Designing a minibinder against a Streptomyces secreted protein

The surface that the binder covers is made up of helices, strands and loops, with a mixture of nonpolar, polar and charged side chains. It belongs to a secreted protein or lipoprotein from Streptomyces, and the binder is a small protein of 69 residues. All the structures and outcomes here come from computation, so they are plausible predictions that no measurement has confirmed.

Target sequence: MQAAYDRYWSVIAAAYAQADSKGTDLKKVATGSAYARIESGLAHLRDAGQITVGSPLYSGTSITFQEGAKLKTAVITGCTDVSKWKPVNKKTGEEITLPPERRVRYITTLTAEKWPTGWMILEEKIQDQAC

Starting binder sequence: SKEKKRKLKKYAREFLKAYEEGDKEKMREALKKMSKVTGYLWQLPEEQQEPEGMSLSQLVAAMKRIVRQ

Folding the sequences together gives this model.
Amino acid sequence: MQAAYDRYWSVIAAAYAQADSKGTDLKKVATGSAYARIESGLAHLRDAGQITVGSPLYSGTSITFQEGAKLKTAVITGCTDVSKWKPVNKKTGEEITLPPERRVRYITTLTAEKWPTGWMILEEKIQDQAC
Amino acid sequence: SKEKKRKLKKYAREFLKAYEEGDKEKMREALKKMSKVTGYLWQLPEEQQEPEGMSLSQLVAAMKRIVRQ
């Protein structure tokens, strides 16, 4: 489960670095609303002529397995830090100025489901809780 | 630039006025204009496509700060 969590963030960083999921393992690590949200973010970057450089950081990961579900299910909670994951203009490399009111460290909860091919992230929720 | 800063203040005031009136369409229009000026995608919380977007209270705080600069 920990490896799937690490891969999820790594794939997102790779996709955002090119504003496109083509050539990444996104479909192998995300589905459902998590997949839809990531693709929507990528589409915005493309429309704005931007990419996102760096990567999210995370710590304090805790995993809870749910019983009784049709497929094996896990809930992963951790502290996500996006302070070093910044949008830039794709052509010039100029950083986009971000509002200081944005939280850059926050609790993120992922719901994952075990498929024959591996763990898949179905849903991502950001908690209104700093870390 | 001074021109971008002046536009940003104007749109932030439009947002705050619309927020007080409960007019979500005018709030959205102000955010759209702000997005064009800044390059940052300003969105209402229910429309956000990024996991690290702002809550409504954070948006209001940002607008108040911009107006006072």

Each variant is made from the best design so far and compared with it. Mutations are always in the binder.

Q: In the model, does Y40Q tighten or loosen the complex?

A: It loosens it greatly. In a binder loop, Y40 rests against target L98, P99 and R102, but with glutamine there the binder cannot be placed reliably. A flexible, polar amide is probably a poor substitute for a broad ring on this partly nonpolar patch.

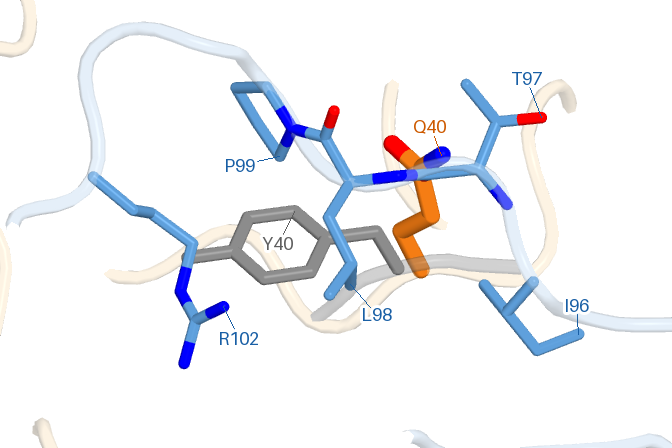
Y40Q overlaid on the earlier pose, with the old side chain in gray, the new one in orange and target residues, including L98, P99 and R102, in blue. Only one of the repeated predictions is pictured each time, with dashes for its possible hydrogen bonds; some don't hold up in repeat predictions, and the text doesn't count them.

Q: Can you tell whether E52L with A62I affects how the binder binds?

A: It seems to: predicted binding weakens sharply. Binder loop residue E52 lies against target V82, R102 and Y106 and forms a salt bridge with R102, while A62, in the binder's third helix, meets target E101. The variant has no dependable pose. Either the lost charge or the added bulk could be responsible.

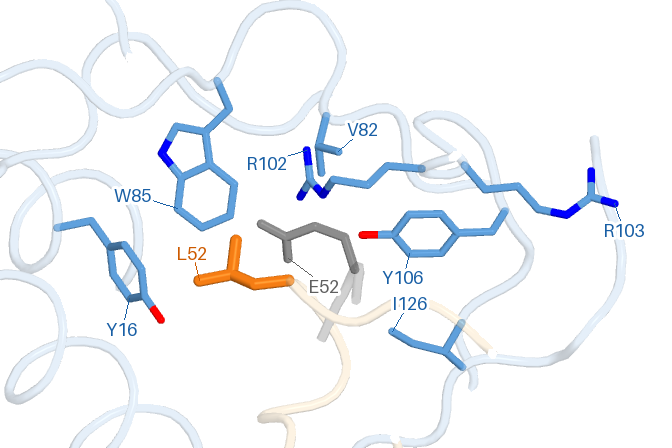
E52L overlaid on the earlier pose, with target V82, R102 and Y106.

Q: Is complex formation predicted to be favoured or disfavoured by Y40F?

A: Neither; it is about the same. Phenylalanine covers target L98, P99 and R102 as tyrosine does, suggesting that the ring matters more than the hydroxyl. The starting design remains the best so far.

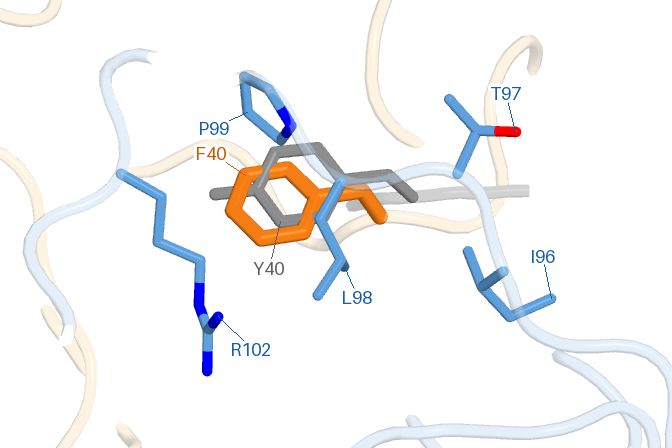
Y40F beside target L98, P99 and R102.

Q: Does the variant with Q48H and R65A improve predicted binding?

A: No, it is a regression. Binder loop residue Q48 has a backbone hydrogen bond to target R37, whereas histidine only grazes R37 and G41. In the third helix, alanine still touches target E101 but lacks arginine's salt bridge to it and contact with target P100. The whole binder also shifts, which makes the cause hard to assign.

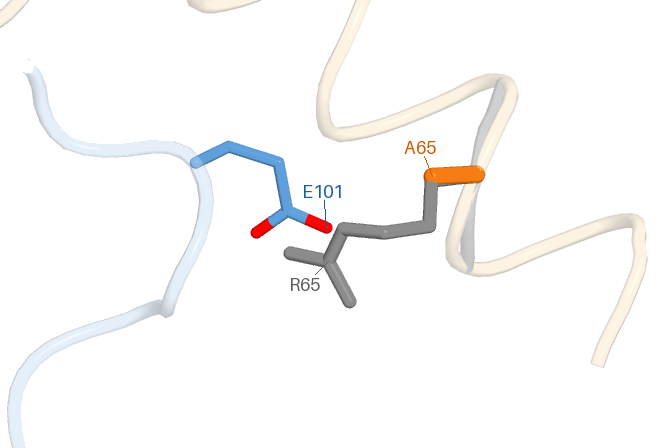
R65A beside target E101, with the old binder overlaid on the new pose.

Q: In the model, do Q48E and A62Y together tighten or loosen the complex?

A: They loosen it. Binder Y62 reaches target P99 as well as E101, but E48 loses the backbone hydrogen bond to target R37 and finds no lasting partner. Binder E52 also loses its salt bridge to target R102. These losses apparently outweigh the gains, which include a hydrogen bond from binder Q43 to target H44.

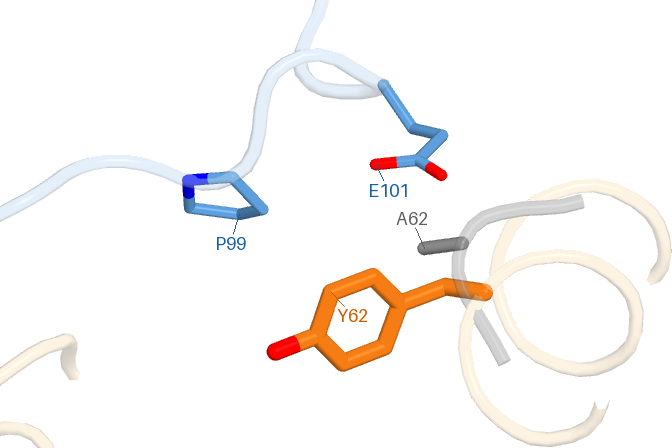
A62Y beside target P99 and E101.

Q: Does P51K with A62D affect how the binder binds?

A: It appears to: computed binding is much weaker. Binder loop residue P51 skims target Y106, E124 and I126, and A62 sits against target E101. The variant yields no trustworthy placement. Aspartate may repel E101, and losing proline may slacken the loop, but neither mutation is tested alone.

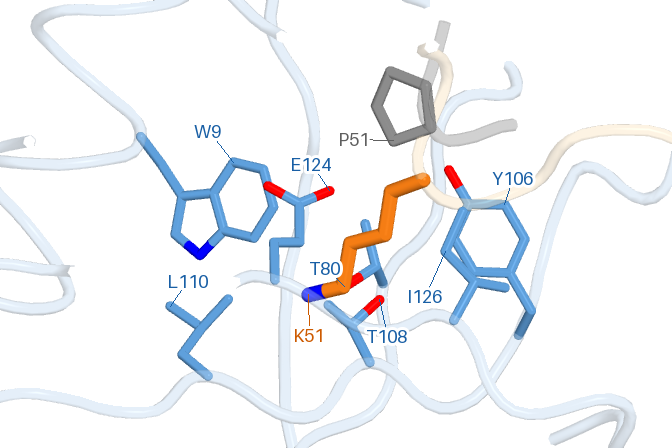
P51K overlaid on the earlier pose, with target Y106, E124 and I126.

Q: Is complex formation favoured or disfavoured by Q48Y with R65E?

A: It is predicted to be strongly disfavoured. The mutations replace the binder residues that hydrogen-bond to target R37 and pair with target E101, and no reliable complex emerges. Reversing the charge beside E101 plausibly turns attraction into repulsion, although the bulky tyrosine may also contribute.

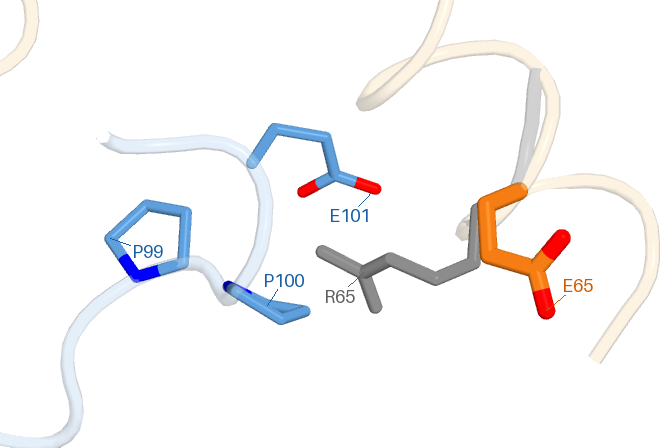
R65E overlaid on the earlier pose, with target P99, P100 and E101.

Q: Does the variant with Q49L and G53F represent an improvement in binding?

A: Yes, a predicted improvement. In the binder loop, position 49 trades contact with target S40 for contact with R37. G53 has no consistent partner, but F53 lies against target R103, Y106, I126 and D128, and its backbone hydrogen-bonds to that of R103. Binder E50 also gains contact with target W9, Y106 and I126. Burying more surface probably helps, though the credit belongs to the pair. Both mutations are carried forward.

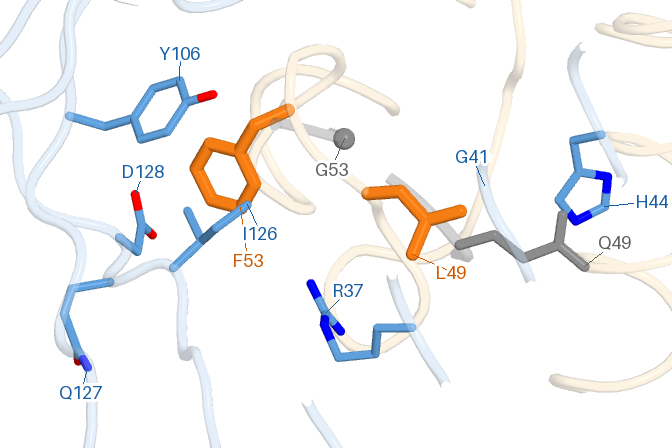
G53F and Q49L, with target R37, Y106, I126 and D128.

Q: In the model, does G39P tighten or loosen the complex?

A: It loosens it severely. Binder loop residue G39 makes a backbone hydrogen bond to target Q50, and with proline the binder finds no convincing position. Proline lacks a backbone NH and cannot adopt many of glycine's conformations, either of which could disrupt this part of the loop.

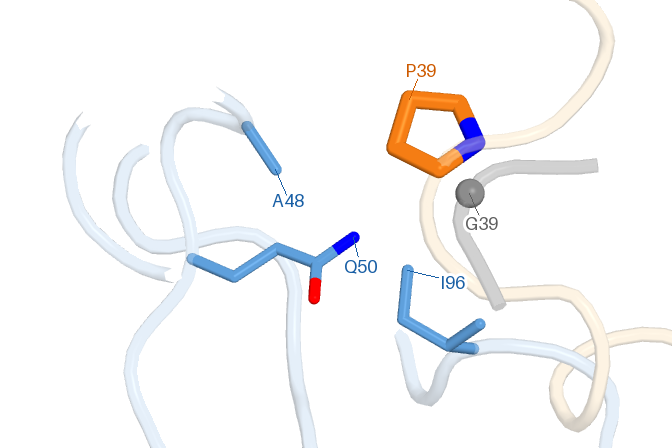
G39P overlaid on the earlier pose, with target A48, Q50 and I96.

Q: Can you tell whether Q58D affects binding to the target?

A: It seems to: predicted binding improves. Q58, in the binder's third helix, only brushes target E101 and R103. Aspartate forms a salt bridge with R103, and this pairing of opposite charges is the likely benefit. Binder L49 also gains contact with target G41. Q58D joins the best design so far.

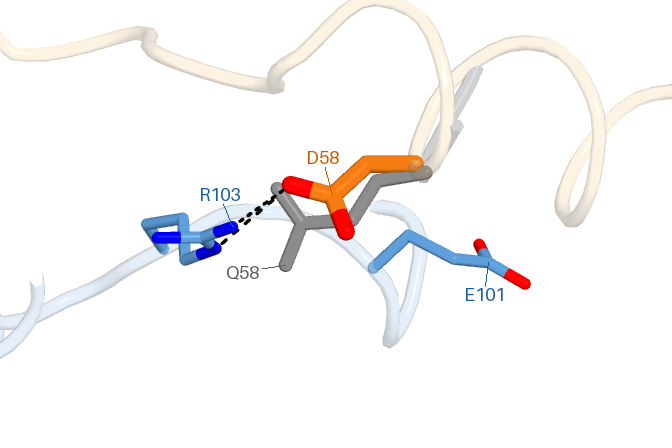
Q58D beside target E101 and R103.

Q: Is complex formation favoured or disfavoured by Y40F with L41M?

A: Favoured, according to the model. In the binder loop, F40 keeps target L98 and P99 and adds I96. Where leucine meets only target H44, the longer M41 extends along that helix to L45 and A48. Binder Q43 gains a hydrogen bond to target H44, and binder L49 leaves target R37 for Y16 and L45, although binder E50 loses some contact.

Wider nonpolar coverage is a reasonable explanation. Y40F alone is neutral in the starting design, but the background now differs and L41M is not tested alone, so their shares are uncertain. Both are carried forward.

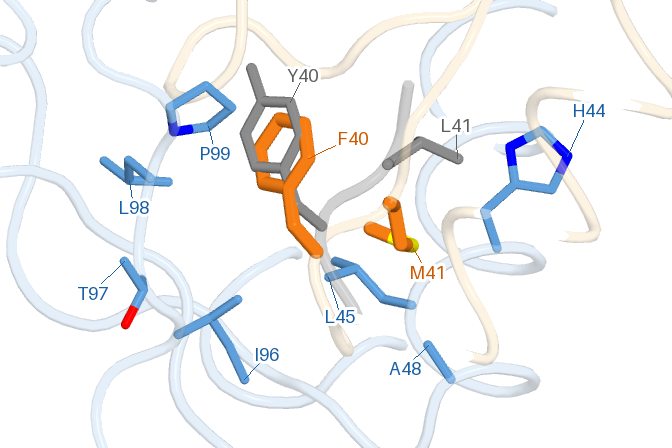
Y40F and L41M, with target H44, L45, A48, I96, L98 and P99.

Q: In the model, does L49M tighten or loosen the complex?

A: It loosens it. Methionine touches target Y16, G41 and L45 just as leucine does, so its own contacts do not explain the result. Small adjustments elsewhere may matter: binder F40, M41 and E52 lose target I96, A48 and P87, respectively. L49 stays.

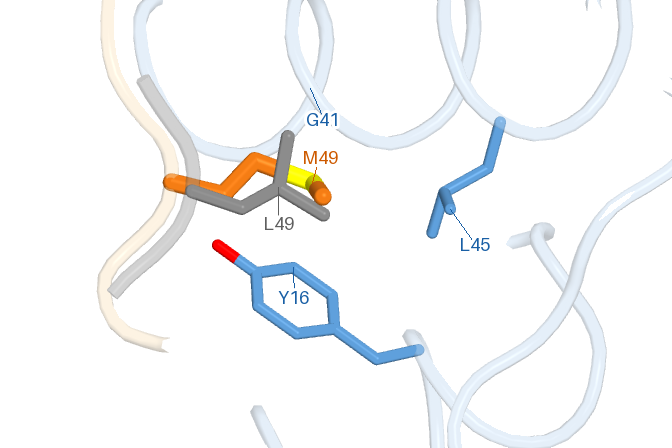
L49M beside target Y16, G41 and L45.

Q: Does E50Y with F53I affect how the binder binds?

A: It appears to: predicted binding is far weaker. Binder E50 sits among target W9, Y16, W85 and E124, with a salt bridge to R37, a hydrogen bond to Y16 and a backbone hydrogen bond to Y106. Tyrosine removes the like charge near target E124 and hydrogen-bonds to it, but gives up those other polar links. Binder I53 keeps the backbone bond to target R103 yet loses the packing against it. Both mutations may contribute, and neither is kept.

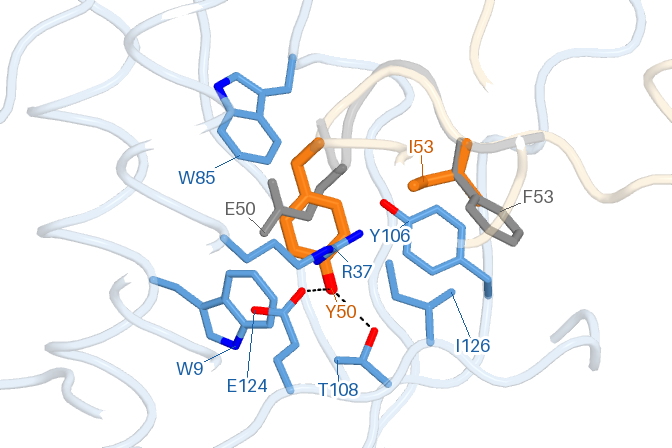
E50Y and F53I, with target W9, R37, W85, Y106, E124 and I126.

Q: Is complex formation favoured or disfavoured by E50P?

A: Disfavoured, in the prediction. Proline fits against target W9, Y106, E124 and I126, but glutamate's links to target R37 and Y16 disappear. Binder P51 takes over the backbone hydrogen bond to target Y106, and binder E52 gains a salt bridge to target R102, apparently without making up the loss. This suggests that glutamate's polar bonds are worth its closeness to target E124.

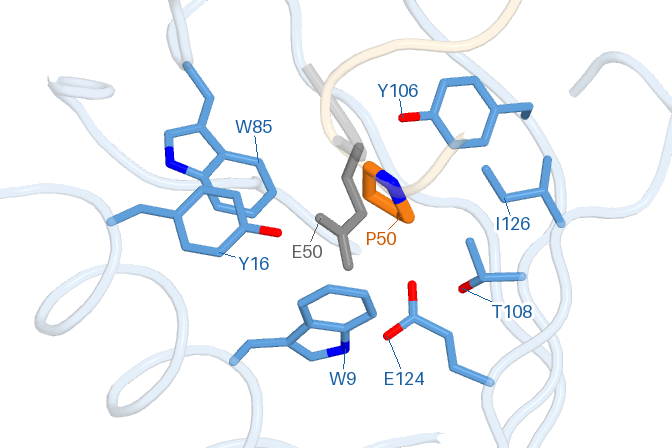
E50P beside target W9, Y16, Y106, E124 and I126.

Q: Does the F40S variant represent an improvement in predicted binding?

A: No, a regression. Binder F40 spans target I96, L98 and P99, whereas serine hardly reaches target Q50, I96 and T97. As with glutamine earlier, a polar side chain seems unable to replace the ring on this nonpolar stretch. F40 stays.

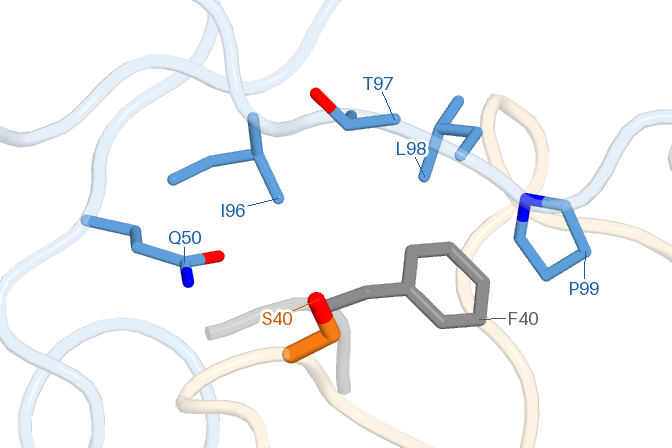
F40S beside target Q50, I96, T97, L98 and P99.

Q: In the model, do L49T and A61K together tighten or loosen the complex?

A: They loosen it. Binder T49 hydrogen-bonds to target Y16 and touches R37, but gives up leucine's fit against target Y16, G41 and L45. Binder E50 loses its own hydrogen bond to Y16. In the third helix, K61 leans on target E101, which alanine scarcely reaches. Lost nonpolar contact may outweigh that gain, but the two mutations are not tested separately. Neither is kept.

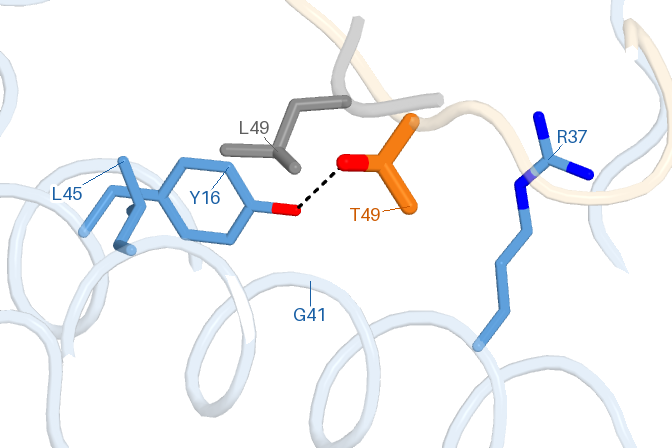
L49T beside target Y16, R37, G41 and L45.

The best design overall carries Y40F, L41M, Q49L, G53F and Q58D. It is predicted to bind far better than the starting design, and its interface is modelled with confidence.

Final binder sequence: SKEKKRKLKKYAREFLKAYEEGDKEKMREALKKMSKVTGFMWQLPEEQLEPEFMSLSDLVAAMKRIVRQ

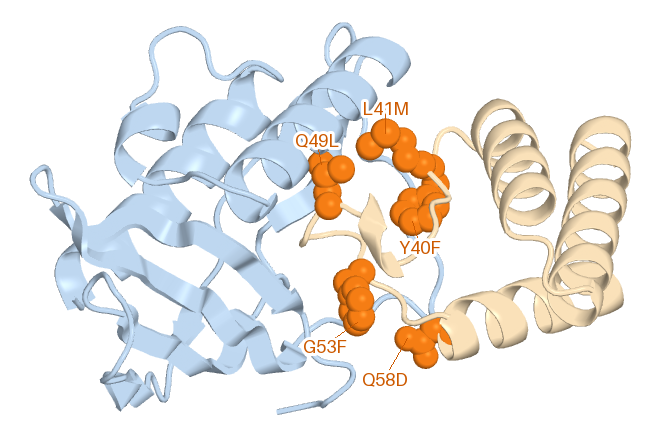
The final complex, with the target in pale blue, the binder in pale orange and the side chains that differ from the start as orange spheres.

The predictions favour a binder whose loop, from position 39 to 55, carries most of the interface. They favour an aromatic ring at 40 against target I96, L98 and P99, and leucine at 49 against target Y16, G41 and L45. Methionine at 41, along target H44, L45 and A48, and phenylalanine at 53, against target R103, Y106 and I126, each belong to a favoured pair of mutations. Charged binder residues complement the target: E50 pairs with target R37, D58 with target R103 and R65 with target E101. Binder G39, Q48, E50, P51 and F53 add backbone hydrogen bonds.

The predictions disfavour proline at binder positions 39 and 50, glutamine or serine at 40, and methionine at 49. Less certainly, because these mutations come only in pairs, they argue against replacing binder Q48, P51, E52, A62 or R65, and against putting an acidic side chain at 62 or 65, next to target E101.